Designing a nanobody against an Enterococcus single-stranded DNA-binding protein

The site on this Enterococcus single-stranded DNA-binding protein posed a mixed chemical problem. A binder had to cover nonpolar side chains on strands and a helix, satisfy the backbone hydrogen bonds of a strand edge, and accommodate several nearby glutamates.

Target sequence: MLNVHCIEGRLAETPQLKTTDKGTYYTRVLLVSKRNYKTKKESDYQSDSFLCVLYGAIARSFVEMTCRGSHVSFVGRVQTRSYQNQSGERCFISEDIVQSYNLLENKEITDNRRKRLAQEKPAEENEINEYRQAVEHIPAFYDEAAWYE

Starting nanobody, numbered sequentially along its chain: QVQLVESGGSLVQPGGSLRLSCAASGRTSSIRSMGWFRQAPGKEREFVAAITPIINLLNYADSAKGRFTLSRDNTKNTVYLQMNSLKPDDTAVYYCAAARRPEARFSEDKMDYWGQGTQVTVSS

The two are predicted to dock like this:
């Protein structure tokens, strides 16, 4: 059945490359997409956040070519799953499994943003990255039949 | 400086349905996770269900699985607990709780804010 999700947005944080137990590269990113509409009550446009995962070679290239704030688009599918955490709770999550991406900014813009980010005061040691803390306990998804042609 | 107000607790027959709501007010931008606990007479307060909105993560206790559904308002200040197929064992005071940190595991000691509770009674 058809399951395609196309989204455009900016990265909430600089991606970090990780490896599954079987050696597959992956990266989880939060993509923030600003709505192009307002409701009667809203004074400003709202945003949606999408938890996205890239696997394999595209994960490595994506991490090398992006940083926090990078403007990108994804084409992929939404996958829902459940798992039982260490406390015995049944957890439900939706993830966008990215099939392909486009960088919507040229290399010069990305390089300049990286320079600005390096000059910013790093988060203080007692400041916690809420996104990373929230995803720390989510198992890496791994499914041999995850994509169809 | 967050206040949580529950509503919707009632007397209902076994097999019935009930929807609880929890409205947050005050510094609601500080809330990173929000959910429900319950306490039956003579028992310790136990986790029921919660959401971590930044990643749309839903957690359910085994006792709630398949019967209870957690949802939130589009404004993100109100969460709902839809309870179906209610049993006498579901009789309890239901408490809304919220935390300033996104929680992948929910325990009573990690919640920063609590509501006053709303009574749910399931009896024939």

All structures and binding outcomes described here were computed, and none was measured. Each round altered the parent, meaning the best design so far, and replacements were carried forward only where stated.

1. Glycine was put in place of Arg105, a CDR3 residue that only grazed target Asn85, Ser87 and Glu89. The result was a large predicted loss, with no reliable binding pose. Such light contacts do not explain this, although glycine may have made the loop too flexible.

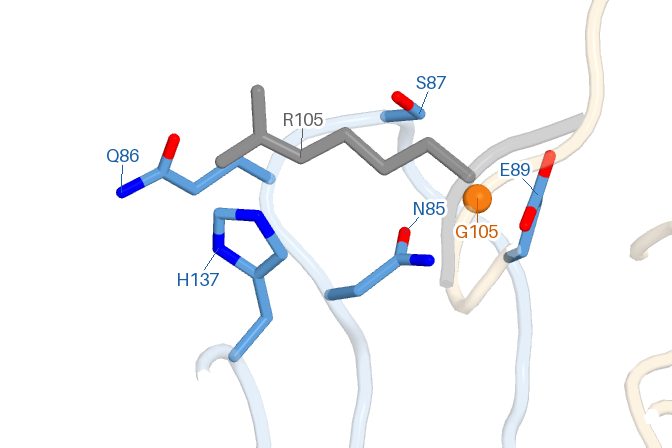
Glycine (new, orange) in place of Arg105 (old, gray), with target Asn85, Ser87 and Glu89 in blue. Throughout, dashed lines are the polar contacts of just the one model drawn; the description keeps to bonds found in a majority of the models.

2. Leucine replaced Pro53 in CDR2, which had no steady contact, and isoleucine replaced Ala104 in CDR3, which made a backbone hydrogen bond to target Asn85 and touched target His137. Predicted binding was far weaker, and the pose became uncertain. Either added bulk or an altered loop shape could have been responsible.

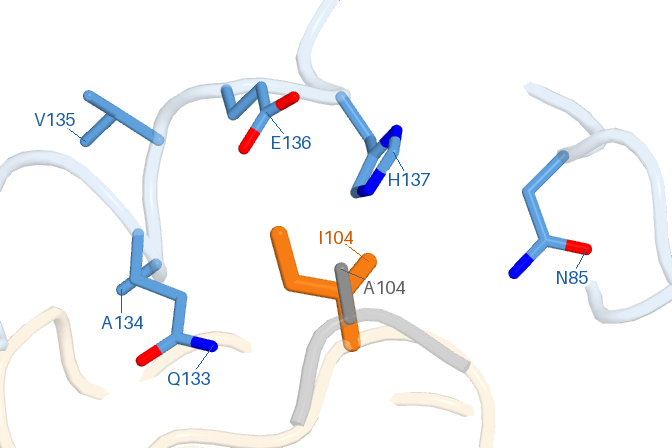
Isoleucine in place of Ala104, near target Asn85, Ala134 and His137.

3. Methionine took the place of Leu58, which paired backbones with target Phe92 and lay against it, and aspartate that of Pro102, which touched target Glu130 and Ala134. Predicted affinity was much lower, with no dependable pose. Repulsion between aspartate and target Glu130 was plausible, but the two replacements were not separated.

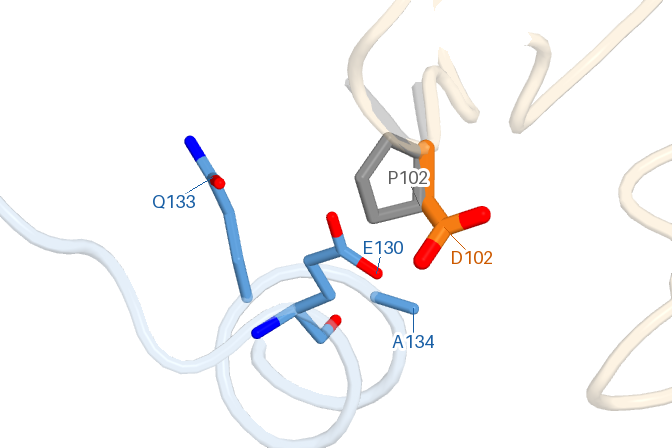
Aspartate in place of Pro102, near target Glu130 and Ala134.

4. Tyrosine alone was tried in place of Pro102, against Glu130 and Ala134 of the target helix. This gave a predicted gain and became the parent. Tyr102 kept both contacts and added target Tyr131, although binder Ile55 lost target Ala134. The larger ring probably covered more of the helix.

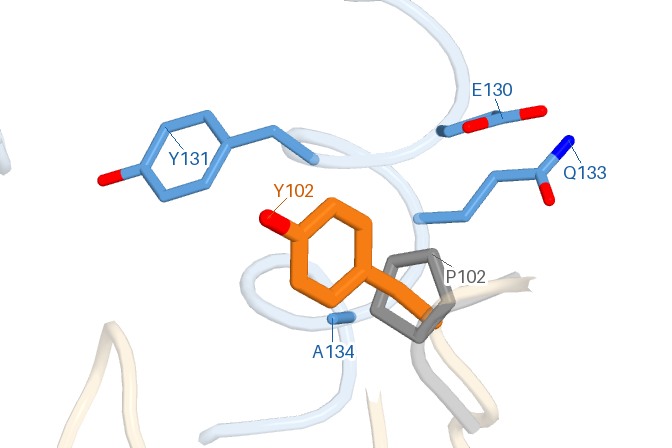
Tyrosine in place of Pro102, near target Glu130, Tyr131 and Ala134.

5. Lysine replaced Arg32 in CDR1, by then without a steady contact, and leucine replaced Ile54 in CDR2, which touched target Leu30 and made a backbone hydrogen bond to target Ser49. The pair was predicted to strengthen binding, and both were kept. Leu54 still met target Leu30 but lacked the hydrogen bond, and Lys32 had no steady partner, so the contacts left the gain unexplained.

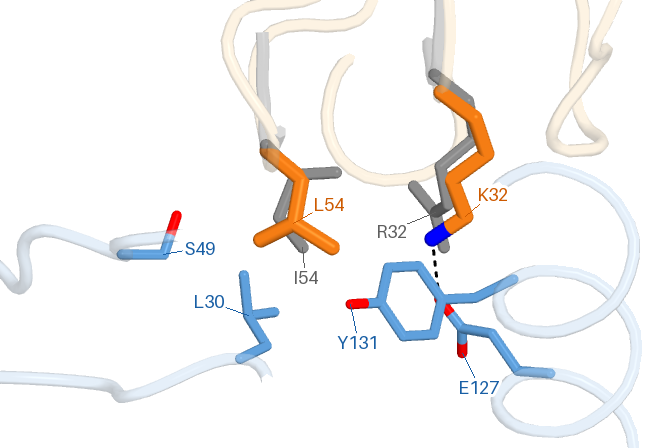
Leucine in place of Ile54 and lysine in place of Arg32, with target Leu30, Ser49, Glu127 and Tyr131.

6. Phenylalanine went in place of Leu57, which rested on target Ile93, and tyrosine in place of Phe106, which made a backbone hydrogen bond to target Glu89. A large predicted loss followed, leaving no well-defined complex. The ring at 57 may have crowded the target strand, though the new hydroxyl at 106 could also have mattered.

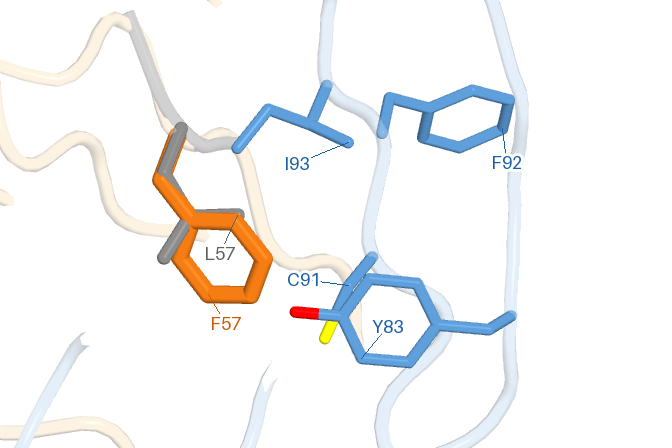
Phenylalanine in place of Leu57, near target Tyr83, Phe92 and Ile93.

7. Tyrosines replaced both Leu54, which touched target Leu30, and Arg105, which now lay against target Ser87. Predicted binding was much weaker, and the nanobody could not be placed reliably. Excess bulk at 54 and removal of a positive charge near target Glu89 were both possible causes.

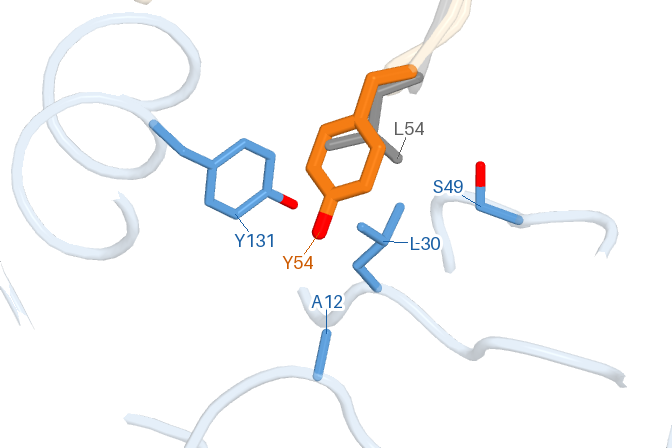
Tyrosine in place of Leu54, near target Leu30, Ser49 and Tyr131.

8. At the same contacts, phenylalanine was put in place of Leu54 and glutamine in place of Arg105. Predicted affinity was again far lower, without a settled pose. Every variant lacking Arg105 had fared badly, suggesting that the arginine mattered and leaving the effect of a ring at 54 unresolved.

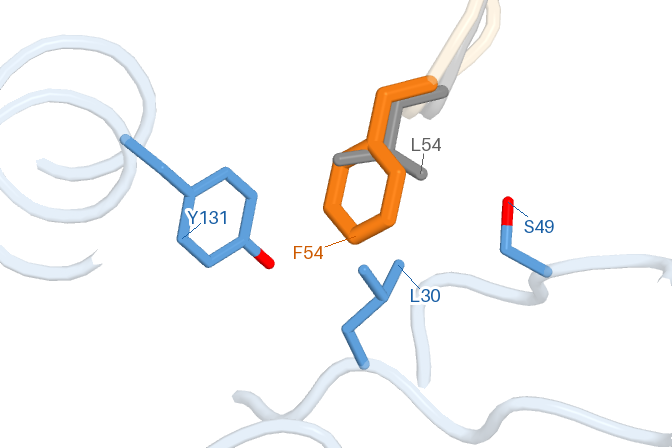
Phenylalanine in place of Leu54, near target Leu30, Ser49 and Tyr131.

9. Methionine replaced Leu54, beside target Leu30, and isoleucine replaced Ala104, beside target Asn85 and His137. Together they were predicted to weaken binding greatly, and no trustworthy pose emerged. Ile104, shared with round 2, was the likelier cause, perhaps because its branched side chain needed too much room.

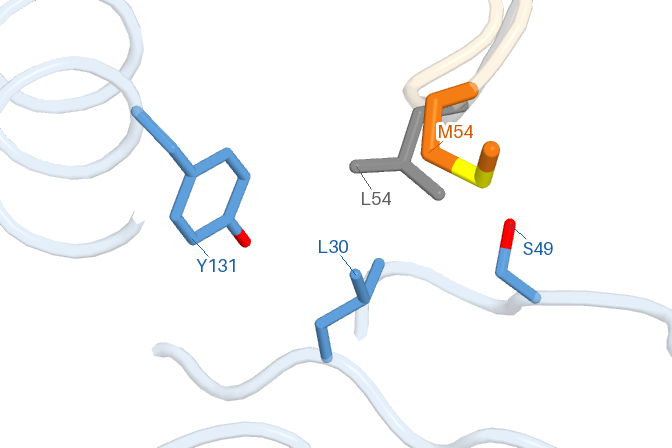
Methionine in place of Leu54, near target Leu30, Ser49 and Tyr131.

10. Aspartate took the place of Asn59, which hydrogen-bonded to target Glu89 and touched target Cys91, and glycine that of Arg101, which had no steady contact. The predicted loss was large and the pose unresolved. Aspartate lacks the amide donor and may have repelled target Glu89, while glycine may have loosened CDR3.

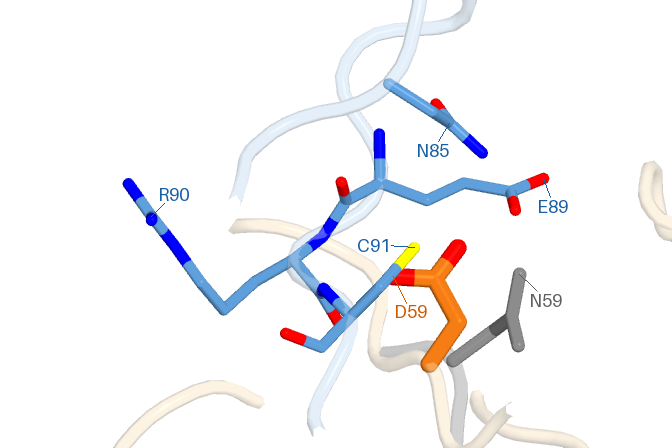
Aspartate in place of Asn59, near target Glu89 and Cys91.

11. Proline replaced Asn59, the partner of target Glu89 and Cys91, and histidine replaced Tyr102, then touching target Glu130 and Ala134. Predicted binding was far weaker, with no clear docking position. Proline may have distorted the segment where binder Leu58 and Tyr60 paired with the target strand, but histidine's share was unknown.

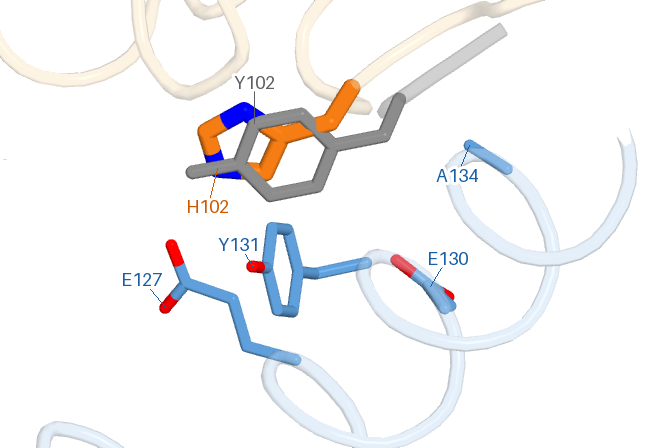
Histidine in place of Tyr102, near target Glu130, Tyr131 and Ala134.

12. The same two contact points received tyrosine in place of Asn59 and phenylalanine in place of Tyr102. Predicted affinity was lower. Phe102 preserved the helix contacts and Tyr59 still touched target Cys91, but target Glu89 lost its hydrogen bonds to both binder position 59 and Phe106. This pointed to Tyr59 as the more probable cause.

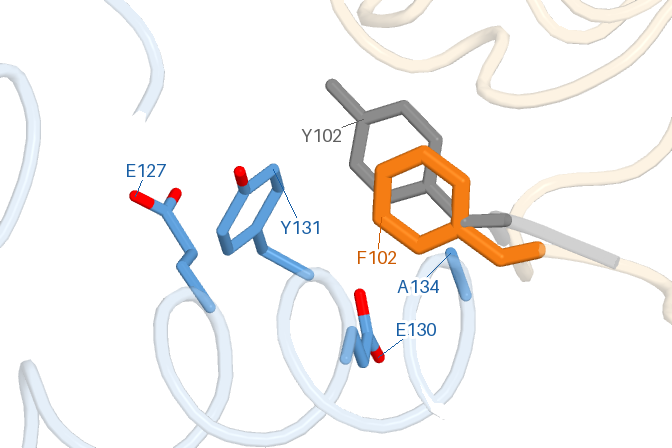
Phenylalanine in place of Tyr102, near target Glu130, Tyr131 and Ala134.

13. Isoleucine returned in place of Leu54, against target Leu30, and tryptophan replaced Asn59, against target Glu89 and Cys91. This brought a large predicted loss and no reliable pose. Earlier parents had accommodated Ile54, so the bulky tryptophan probably did most of the harm.

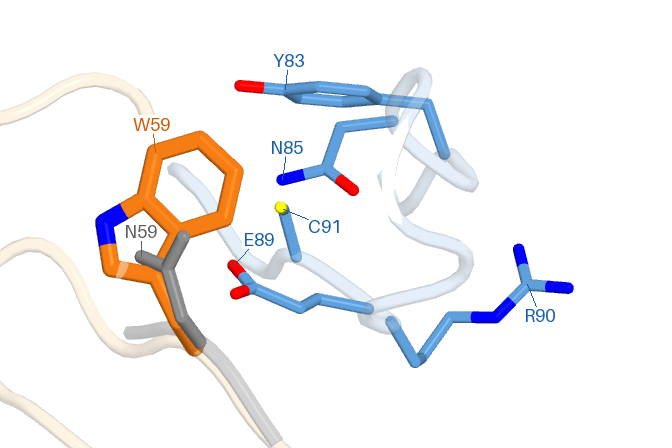
Tryptophan in place of Asn59, near target Tyr83, Glu89 and Cys91.

14. Threonine alone went in place of Ala104, which contacted target Asn85 and His137. It was predicted to weaken binding. Thr104 kept both contacts and added target Ala134, so no missing contact explained the loss. A branched, polar side chain may have fitted this spot less comfortably than a methyl group.

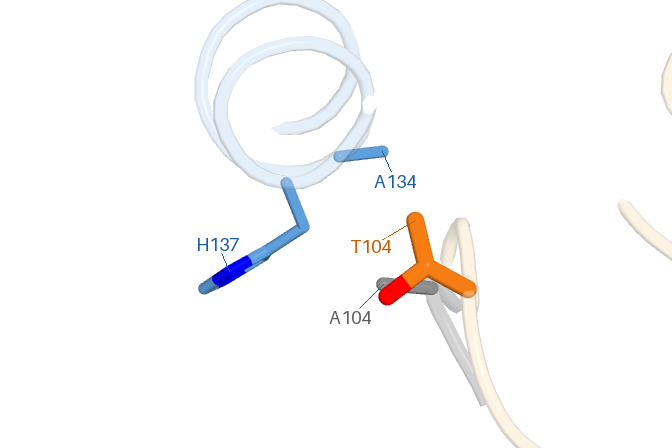
Threonine in place of Ala104, near target Ala134 and His137.

15. Leucines replaced Pro53 and Glu103, neither of which had a steady target contact. Predicted binding was stronger, and this design became the parent. Leu53 made no steady contact, and Leu103 only brushed target Ala134. Elsewhere, binder Leu54 gained target Ser49, binder Ile55 exchanged target Val135 for Ile93, and binder Ala104 lost target His137. The loops may have settled differently, or removing a negative charge near the acidic helix may have helped. Tolerance of Leu53 also cast further suspicion on Ile104 in round 2.

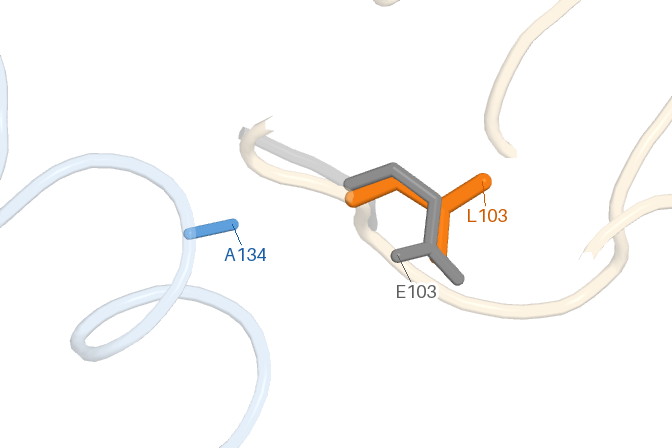
Leucine in place of Glu103, near target Ala134.

16. Alanine was put in place of Leu54, now touching target Leu30, Ser49 and Tyr131, and methionine in place of Asn56, which skimmed target Phe92 and Ile93. The outcome was a predicted loss. Ala54 scarcely reached target Leu30 and Ser49, and Met56 remained peripheral. Binder Ile55, Ala104 and Arg105 also lost target Ile93, Ala134 and Ser87, respectively. Shortening residue 54 probably left its patch underfilled, though Met56 may have contributed.

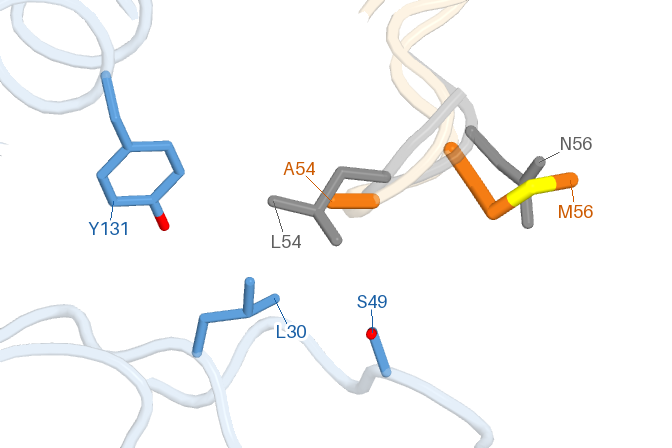
Alanine in place of Leu54 and methionine in place of Asn56, with target Leu30, Ser49 and Tyr131.

17. Asparagine alone replaced Leu57, which lay against target Ile93. Predicted affinity was much lower, and no dependable complex was obtained. Asparagine is close to leucine in size but polar, which suggested that this contact needed a hydrocarbon surface.

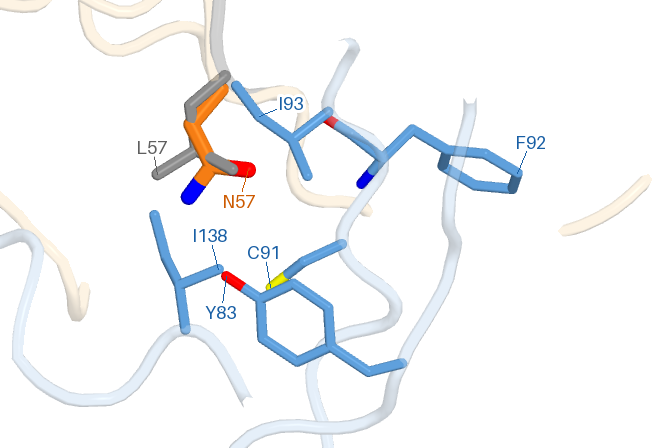
Asparagine in place of Leu57, near target Tyr83, Ile93 and Ile138.

The best design was that of round 15, carrying Lys32, Leu53, Leu54, Tyr102 and Leu103. Its predicted binding was far stronger than that of the starting nanobody, and its interface was modelled with moderate confidence.

Final sequence: QVQLVESGGSLVQPGGSLRLSCAASGRTSSIKSMGWFRQAPGKEREFVAAITLLINLLNYADSAKGRFTLSRDNTKNTVYLQMNSLKPDDTAVYYCAAARRYLARFSEDKMDYWGQGTQVTVSS

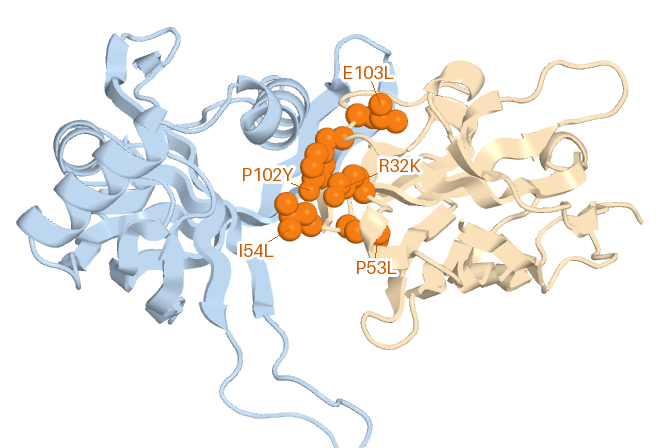
The final complex, with the target pale blue, the nanobody pale orange and the side chains that differ from the start as orange spheres.

For this target, the predictions favored a binder that paired with the strand edge and placed aliphatic side chains beside it. Binder Leu58 and Tyr60 made backbone hydrogen bonds with target Phe92 and Arg90, while binder Leu54, Ile55 and Leu57 together covered target Leu30, Leu51, Ile93 and Tyr131. At binder position 59, they favored a small amide able to hydrogen-bond to target Glu89.

In CDR3, they favored tyrosine at 102 against the helix, a small alanine at 104 and arginine at 105. Positive residues complemented the helix in the final model, where binder Lys32 and Arg101 formed salt bridges with target Glu127 and Glu130. The clearest things to avoid in the binder were polar asparagine at 57, threonine at 104 and glycine at 105. Paired replacements argued, less directly, against shrinking residue 54, isoleucine at 104, a ring or proline at 59, and acidic side chains facing the target's glutamates.